A phenylalanine on a short strand was the most distinctive residue of the site, its aromatic ring lying among acidic, polar and aliphatic neighbours. The target was a nuclear receptor domain-containing protein from Strongyloidea, possibly a single domain of it, and the binder was a nanobody. All structures and binding effects described here were computed rather than measured.

Target sequence: MNRSSPATMNIITAAELKNEDHRCLVCGAQATGFHFDAQSCSACAAFFRRTVSLKKKFICIANRSDCQVHYTMHQICRACRFEKCLKAGMNRDGMCS

Starting nanobody: QVQLVESGGGVVQTGDSLMLSCTVSGHTFSTSRLGWFRQTPRKQREFVAAIQPGGGIAIYGNSVKGRFTVSRDNAKNMVYLRMNSLKPEDTAVYFCAVPRRRTLGYLSEEKYAYWGQGTQVTVSS

Folding the sequences together gives this model.
Amino acid sequence: MNRSSPATMNIITAAELKNEDHRCLVCGAQATGFHFDAQSCSACAAFFRRTVSLKKKFICIANRSDCQVHYTMHQICRACRFEKCLKAGMNRDGMCS
Amino acid sequence: QVQLVESGGGVVQTGDSLMLSCTVSGHTFSTSRLGWFRQTPRKQREFVAAIQPGGGIAIYGNSVKGRFTVSRDNAKNMVYLRMNSLKPEDTAVYFCAVPRRRTLGYLSEEKYAYWGQGTQVTVSS
Repeated sequence: MNRSSPATMNIITAAELKNEDHRCLVCGAQATGFHFDAQSCSACAAFFRRTVSLKKKFICIANRSDCQVHYTMHQICRACRFEKCLKAGMNRDGMCS
Repeated sequence: QVQLVESGGGVVQTGDSLMLSCTVSGHTFSTSRLGWFRQTPRKQREFVAAIQPGGGIAIYGNSVKGRFTVSRDNAKNMVYLRMNSLKPEDTAVYFCAVPRRRTLGYLSEEKYAYWGQGTQVTVSS
């Protein structure tokens, strides 16, 4: 009597769609707004602010600049995190206002 | 005012590739994301892909992941959608769109304020 297909993986609730849609473009955590012109969480915004303000330079240990950046990771490559901040559209112009 | 014009649509066969272009004029878009949507006669608009202002982060709908690539050239105010391995199910009018500034989200059509007229893509069996 099981004529229904298992379609639950193909249907996303309205709450799940909003949750996915409001993710930080850098690390995938919940975005708290636009920071430095990019949809992002407060942690990545603070990281970007510190990196730019203190003129920090990071080097990717893997030397390929392709590390995954996700908020659930124990360690996040800081070089790749900063590169992803720039790719998400973060810029220093937002720091002057 | 902001104007978006899609081009590059046409009739192709299953398995072919096609590249769509979106030319954006009016306001500065260096800080704006751009989304691609598609619509068939019997369905509402479906999210296809979005590209963020920095151009290095693209997001794809599940039905096109691995087959479509979005890119942008901010100097030319253009965004591209390369469509590979086209299927009859990809037949639709394709629209590019941009949001009002600082809008959170990109997956739903209500997040976008300005739309192009659309370009038809038809994929034959």

Residues were numbered sequentially along each chain, without an antibody scheme. At the outset, the binder's CDR3 met the target's Asp21, His22, Gly33, Phe34, Asp37 and Gln39, while CDR2 rested against Leu25 and the helical residues Lys84, Lys87 and Ala88. Each change named below was in the binder, and each variant was built on the current lead and compared with it, beginning with the starting design.

Following Q52M+L107R, the complex showed essentially unchanged predicted binding. In CDR2, Met52 lay against the target's Leu25, as glutamine had. In CDR3, Arg107 kept leucine's contacts with the target's Asp21 and added a salt bridge to Glu20, but the binder's Arg33 lost its hydrogen bond to Gln39. Neither change was retained.

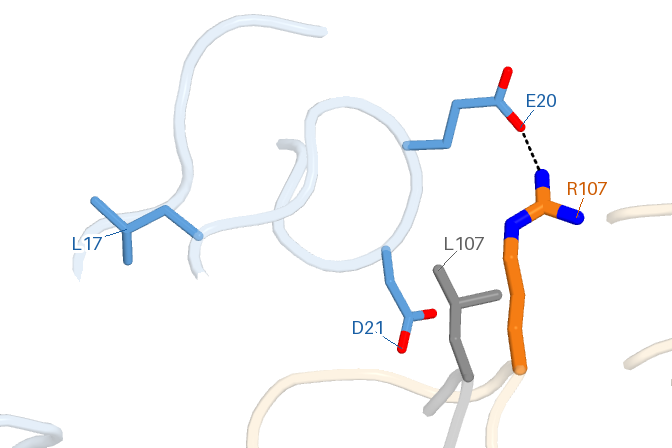
L107R near the target's Leu17, Glu20 and Asp21, with the old side chain gray, the new one orange and target residues blue. Only one of the repeated predictions is pictured each time, with dashes for its possible hydrogen bonds; the text counts only contacts that most of the models share.

Against the current lead, Q52M+Y106I won on predicted affinity. Methionine again offered the target's Leu25 a nonpolar partner, and Ile106 preserved tyrosine's backbone hydrogen bond to Asp21. The gain may have been indirect: the binder's Arg33 left Gln39 to pack on the target's Phe34, and Arg102 gained a hydrogen bond to that residue's backbone. Both changes were carried forward.

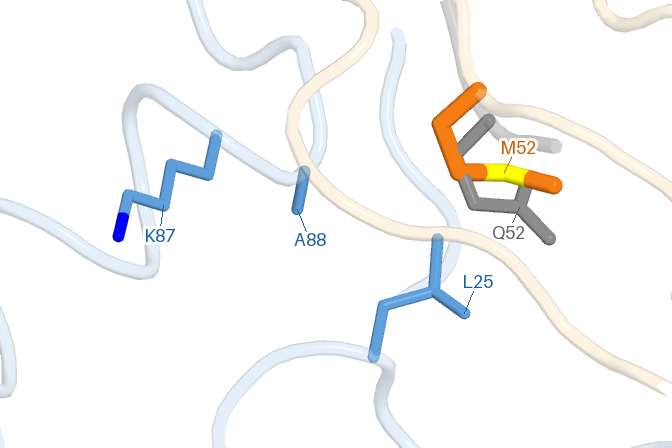
Q52M beside the target's Leu25, Lys87 and Ala88.

With I57E+G105Y+K111S, computed affinity fell sharply, and the binder could not be placed reliably. Ile57 had touched the target's Lys87 and Ala88, Gly105 had bonded to Gln39 through its backbone, and Lys111 had hydrogen-bonded to His22. A charge at a packing position or a ring replacing glycine could each have been disruptive.

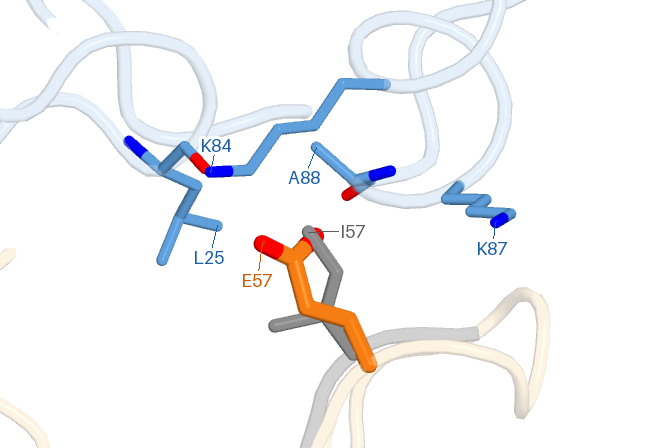
I57E, overlaid on the earlier pose, near the target's Leu25, Lys87 and Ala88.

For predicted binding, G54K+L107V was harmful. Where glycine had made no stable contact, Lys54 reached the target's Gly89 and the backbone of Met90, while Val107 kept leucine's contacts with Leu17 and Asp21. However, the binder shifted and its Arg33 left Phe34, which the new contacts apparently did not offset.

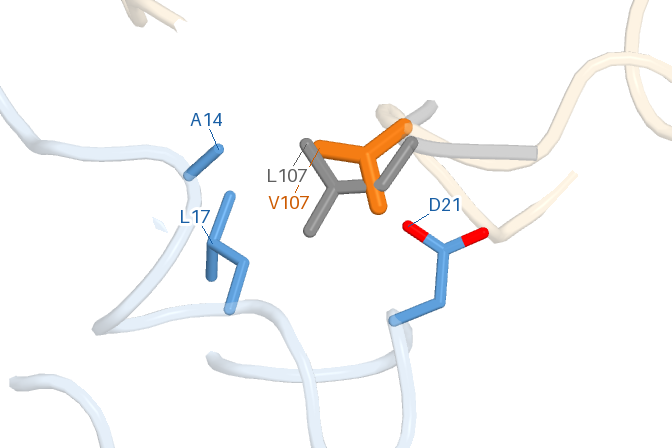
L107V near the target's Leu17 and Asp21, with the old binder overlaid on the new pose.

G56T+R102I was likely a major setback, yielding no dependable model of the complex. Gly56 had only grazed the target's Lys87, whereas Arg102 had engaged both Phe34 and Asp37. Isoleucine can form neither a salt bridge nor a side-chain hydrogen bond, making it the more obvious suspect.

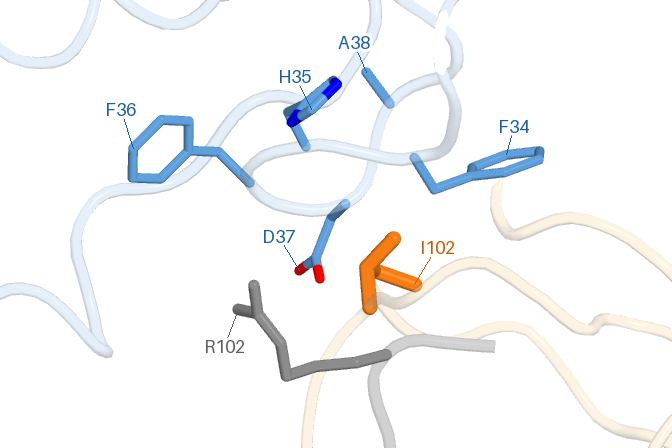
R102I beside the target's Phe34 and Asp37.

Following I57L+L107R, the complex showed improved predicted binding. Leu57 kept isoleucine's contacts with the target's Lys87 and Ala88, reached Leu25, and formed a backbone-to-backbone hydrogen bond with Lys87, while neighbouring Met52 gained Ala88. Arg107 gave up Leu17 but formed a salt bridge with Asp21, rather than with Glu20 as in the earlier tie, so its value may have depended on context. This variant became the current lead.

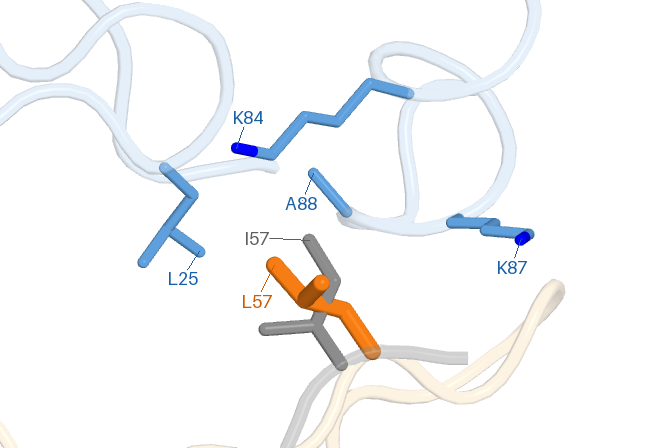
I57L among the target's Leu25, Lys87 and Ala88.

R102K+K111N lost to the current lead on modelled affinity. Lys102 retained the salt bridge to the target's Asp37 but not the hydrogen bond to the Phe34 backbone, and Asn111 lacked lysine's bond to His22. The binder's Arg33 also left Phe34, although Ser108 gained bonds to Asp21. Charge alone may not have replaced arginine's broader hydrogen-bonding group.

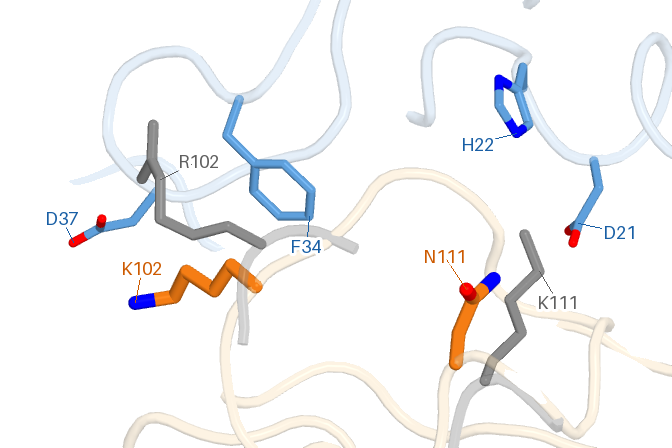
R102K+K111N with the target's Asp21, His22, Phe34 and Asp37.

In variant R107K+K111R, expected affinity decreased steeply, and no credible pose emerged. The original residues had bound the target's Asp21 and His22, respectively. Both positions stayed positive, which suggested that side-chain geometry mattered as well as charge.

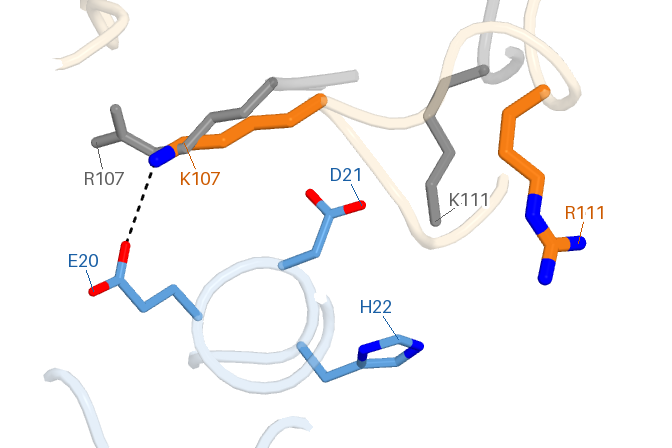
R107K+K111R near the target's Glu20, Asp21 and His22.

G54E+L57I+I59L was very harmful to computed binding, leaving the pose uncertain. Gly54 and Ile59 had only brushed the target's Leu86 and Leu25, while Leu57 had been closely engaged with Leu25, Lys87 and Ala88. Since earlier leads had accommodated Ile57, that reversion alone seemed an unlikely explanation.

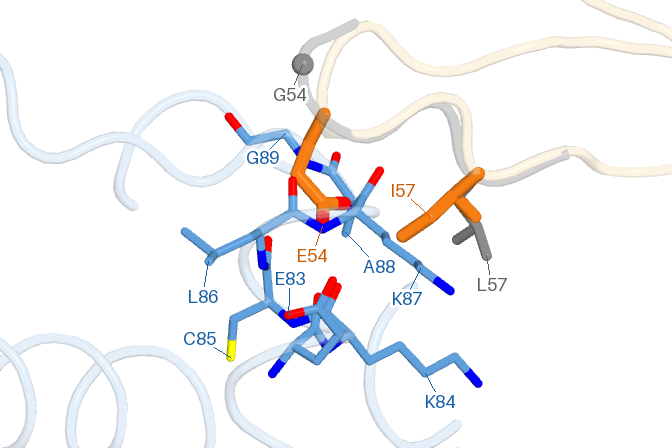
L57I and G54E, overlaid on the earlier pose, along the target's Glu83 to Gly89.

R33L+S108P was likely a severe setback, again without a trustworthy pose. Arg33, in CDR1, had lain against the target's Phe34, and Ser108 had been at the margin of Asp21. Leucine may have lacked arginine's reach, or proline may have constrained CDR3 unfavourably.

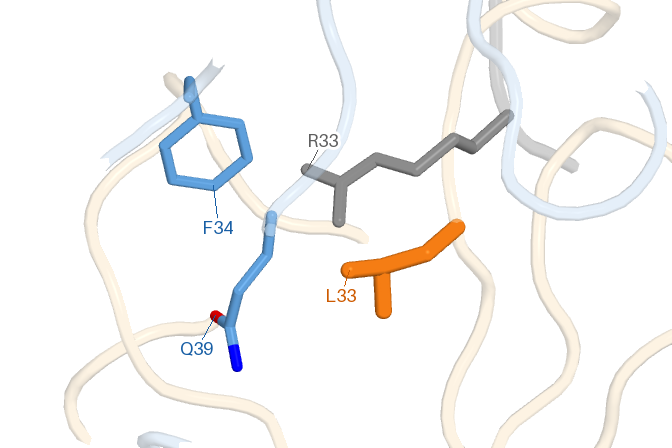
R33L near the target's Phe34 and Gln39.

Following G54D+L57W+G105A, predicted binding was greatly impaired, and the binder found no settled position. Tryptophan may have overfilled Leu57's place between the target's Leu25, Lys87 and Ala88. The variant also replaced glycines beside Leu86 and Gln39, so no single cause could be assigned.

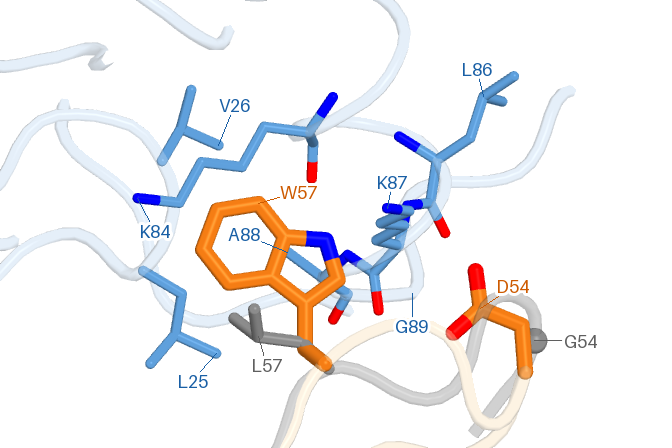
L57W and G54D, overlaid on the earlier pose, near the target's Leu25, Leu86, Lys87 and Ala88.

Against the current lead, R102L+I106Y lost heavily on predicted affinity. Leu102 still touched the target's Phe34 but lost both the backbone hydrogen bond and the Asp37 salt bridge. Tyr106 kept its backbone bond to Asp21 and added packing on Leu25 and Gln39, yet the binder lost its Arg107 salt bridge and its Arg33 and Lys111 contacts. Extra packing seemed a poor exchange for these polar interactions.

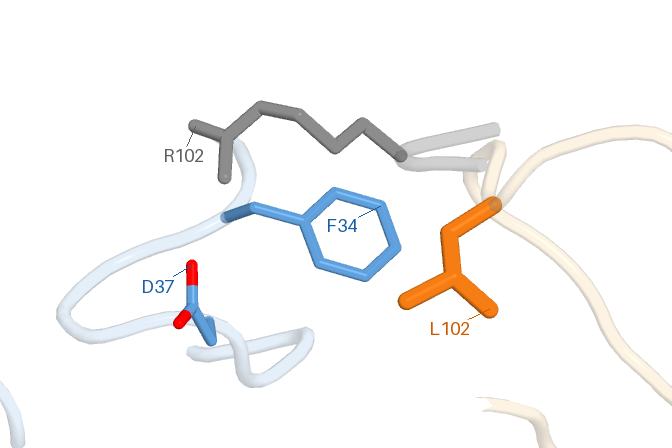
R102L beside the target's Phe34 and Asp37.

With G55N+R107H, modelled affinity dropped markedly, and no pose could be trusted. Gly55 had formed a backbone-to-backbone hydrogen bond with the target's Leu86. Histidine, shorter than arginine and mostly neutral, was unlikely to sustain the salt bridge to Asp21.

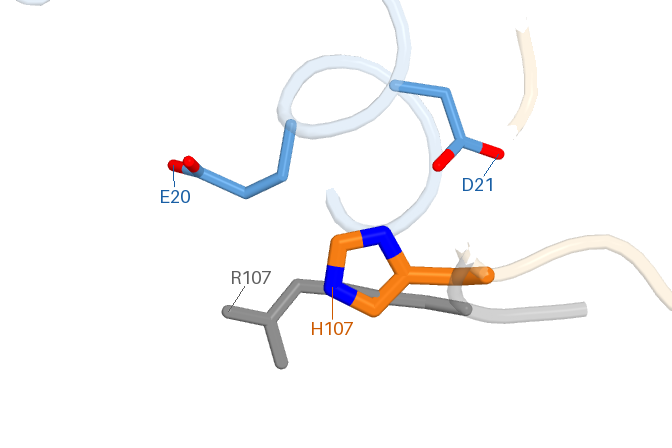
R107H near the target's Glu20 and Asp21.

For expected binding, L57Q+R107F was strongly detrimental. Gln57 kept the backbone bond to the target's Lys87 but traded leucine's packing for a hydrogen bond to the Leu25 backbone. Phe107 spread over Leu17, Glu20 and Asp21 without a salt bridge, and the binder shifted. A polar group had entered a nonpolar patch and a neutral ring an acidic one, both plausible mismatches.

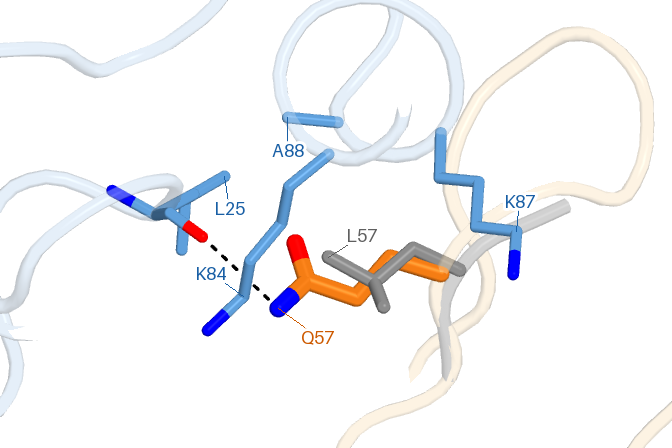
L57Q near the target's Leu25, Lys87 and Ala88, with the old binder overlaid on the new pose.

R107K+K111L was likely a setback. Lys107 kept its packing and backbone bond at the target's Asp21 but not the salt bridge, and Leu111 could not hydrogen-bond to His22. Contacts with Phe34 also thinned. As at position 102, lysine seemed an incomplete substitute for arginine.

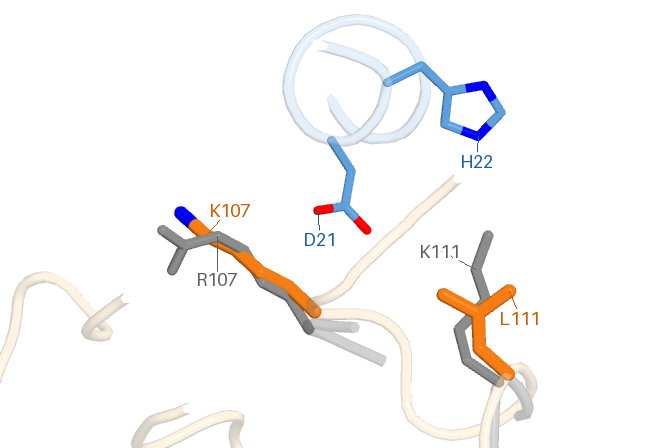
R107K+K111L beside the target's Asp21 and His22.

Following G55K+G56R, computed binding was badly impaired, with no convincing placement of the binder. The two glycines had made backbone bonds to the target's Leu86 and Lys87. Two positive side chains beside Lys87 may have been repelled, or may have distorted the loop.

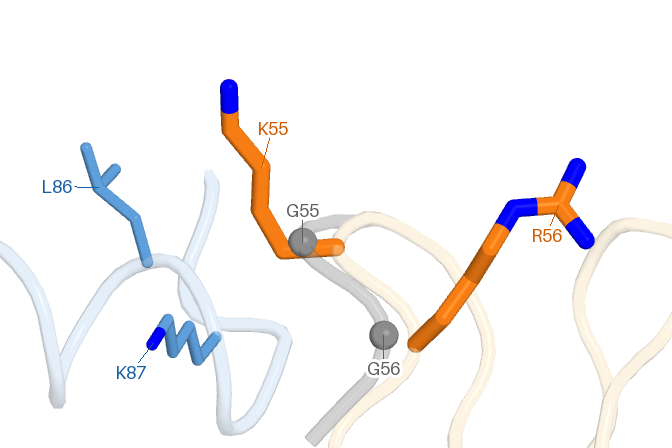
G55K+G56R near the target's Leu86 and Lys87.

Against the current lead, G55L+P99A+K111N won on predicted affinity. Leu55 preserved glycine's backbone bond to the target's Leu86 and added packing on Leu86 and Lys87, although Leu57 lost Leu25 and Ala88. Ala99, like proline, made no stable contact, and Asn111 gave up the bond to His22. The new nonpolar packing was the most visible explanation, though it was not tested alone. All three changes were kept.

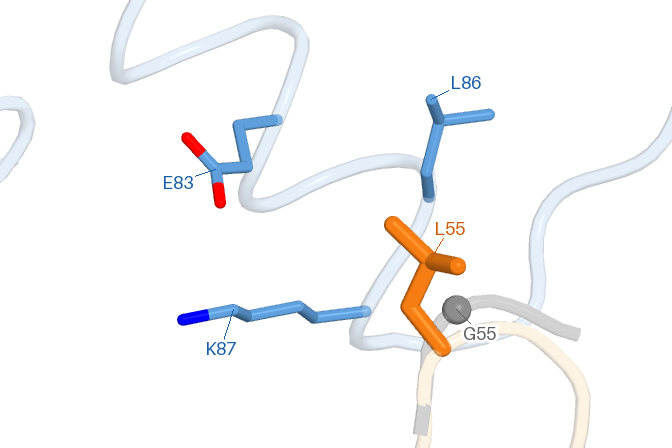
G55L beside the target's Glu83, Leu86 and Lys87.

This variant was the best overall and was predicted to bind far better than the starting nanobody, with a confidently modelled interface. It carried Q52M+G55L+I57L+P99A+Y106I+L107R+K111N.

Final nanobody: QVQLVESGGGVVQTGDSLMLSCTVSGHTFSTSRLGWFRQTPRKQREFVAAIMPGLGLAIYGNSVKGRFTVSRDNAKNMVYLRMNSLKPEDTAVYFCAVARRRTLGIRSEENYAYWGQGTQVTVSS

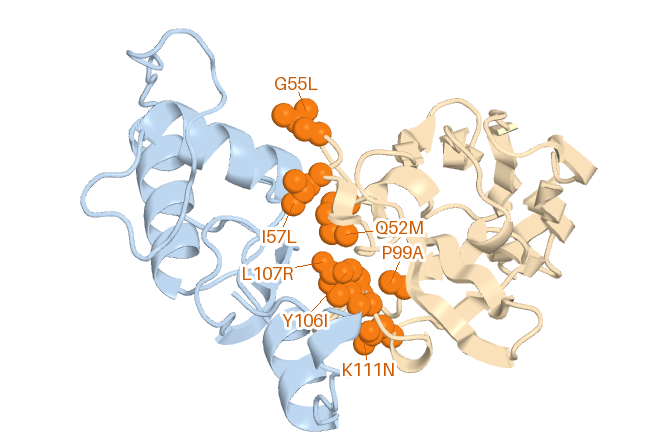
The whole final complex, with the target pale blue, the binder pale orange and the side chains that differ from the start as orange spheres.

Taken together, the predictions favoured a binder with two chemically distinct loops. In CDR3, they favoured arginine at 102 for the target's Phe34 and Asp37, and at 107 for Asp21. Between these, Leu104, which was never varied, packed on His22, Gly33, Phe34 and Gln39, while Gly105 and Ile106 supplied backbone bonds to Gln39 and Asp21. Arg33 of CDR1 gave Phe34 further cover. In CDR2, the preference was for medium-sized nonpolar side chains: Met52 against the target's Leu25 and Ala88, and Leu55 and Leu57 along Leu86 and Lys87 with their backbone bonds intact. The bond from position 111 to His22 appeared dispensable.

The predictions argued against replacing either CDR3 arginine, even with lysine, against enlarging Gly105, against charges at positions 54 to 57, and against polar or very bulky residues at 57. Because every variant combined several changes, these preferences remained inferences about individual positions.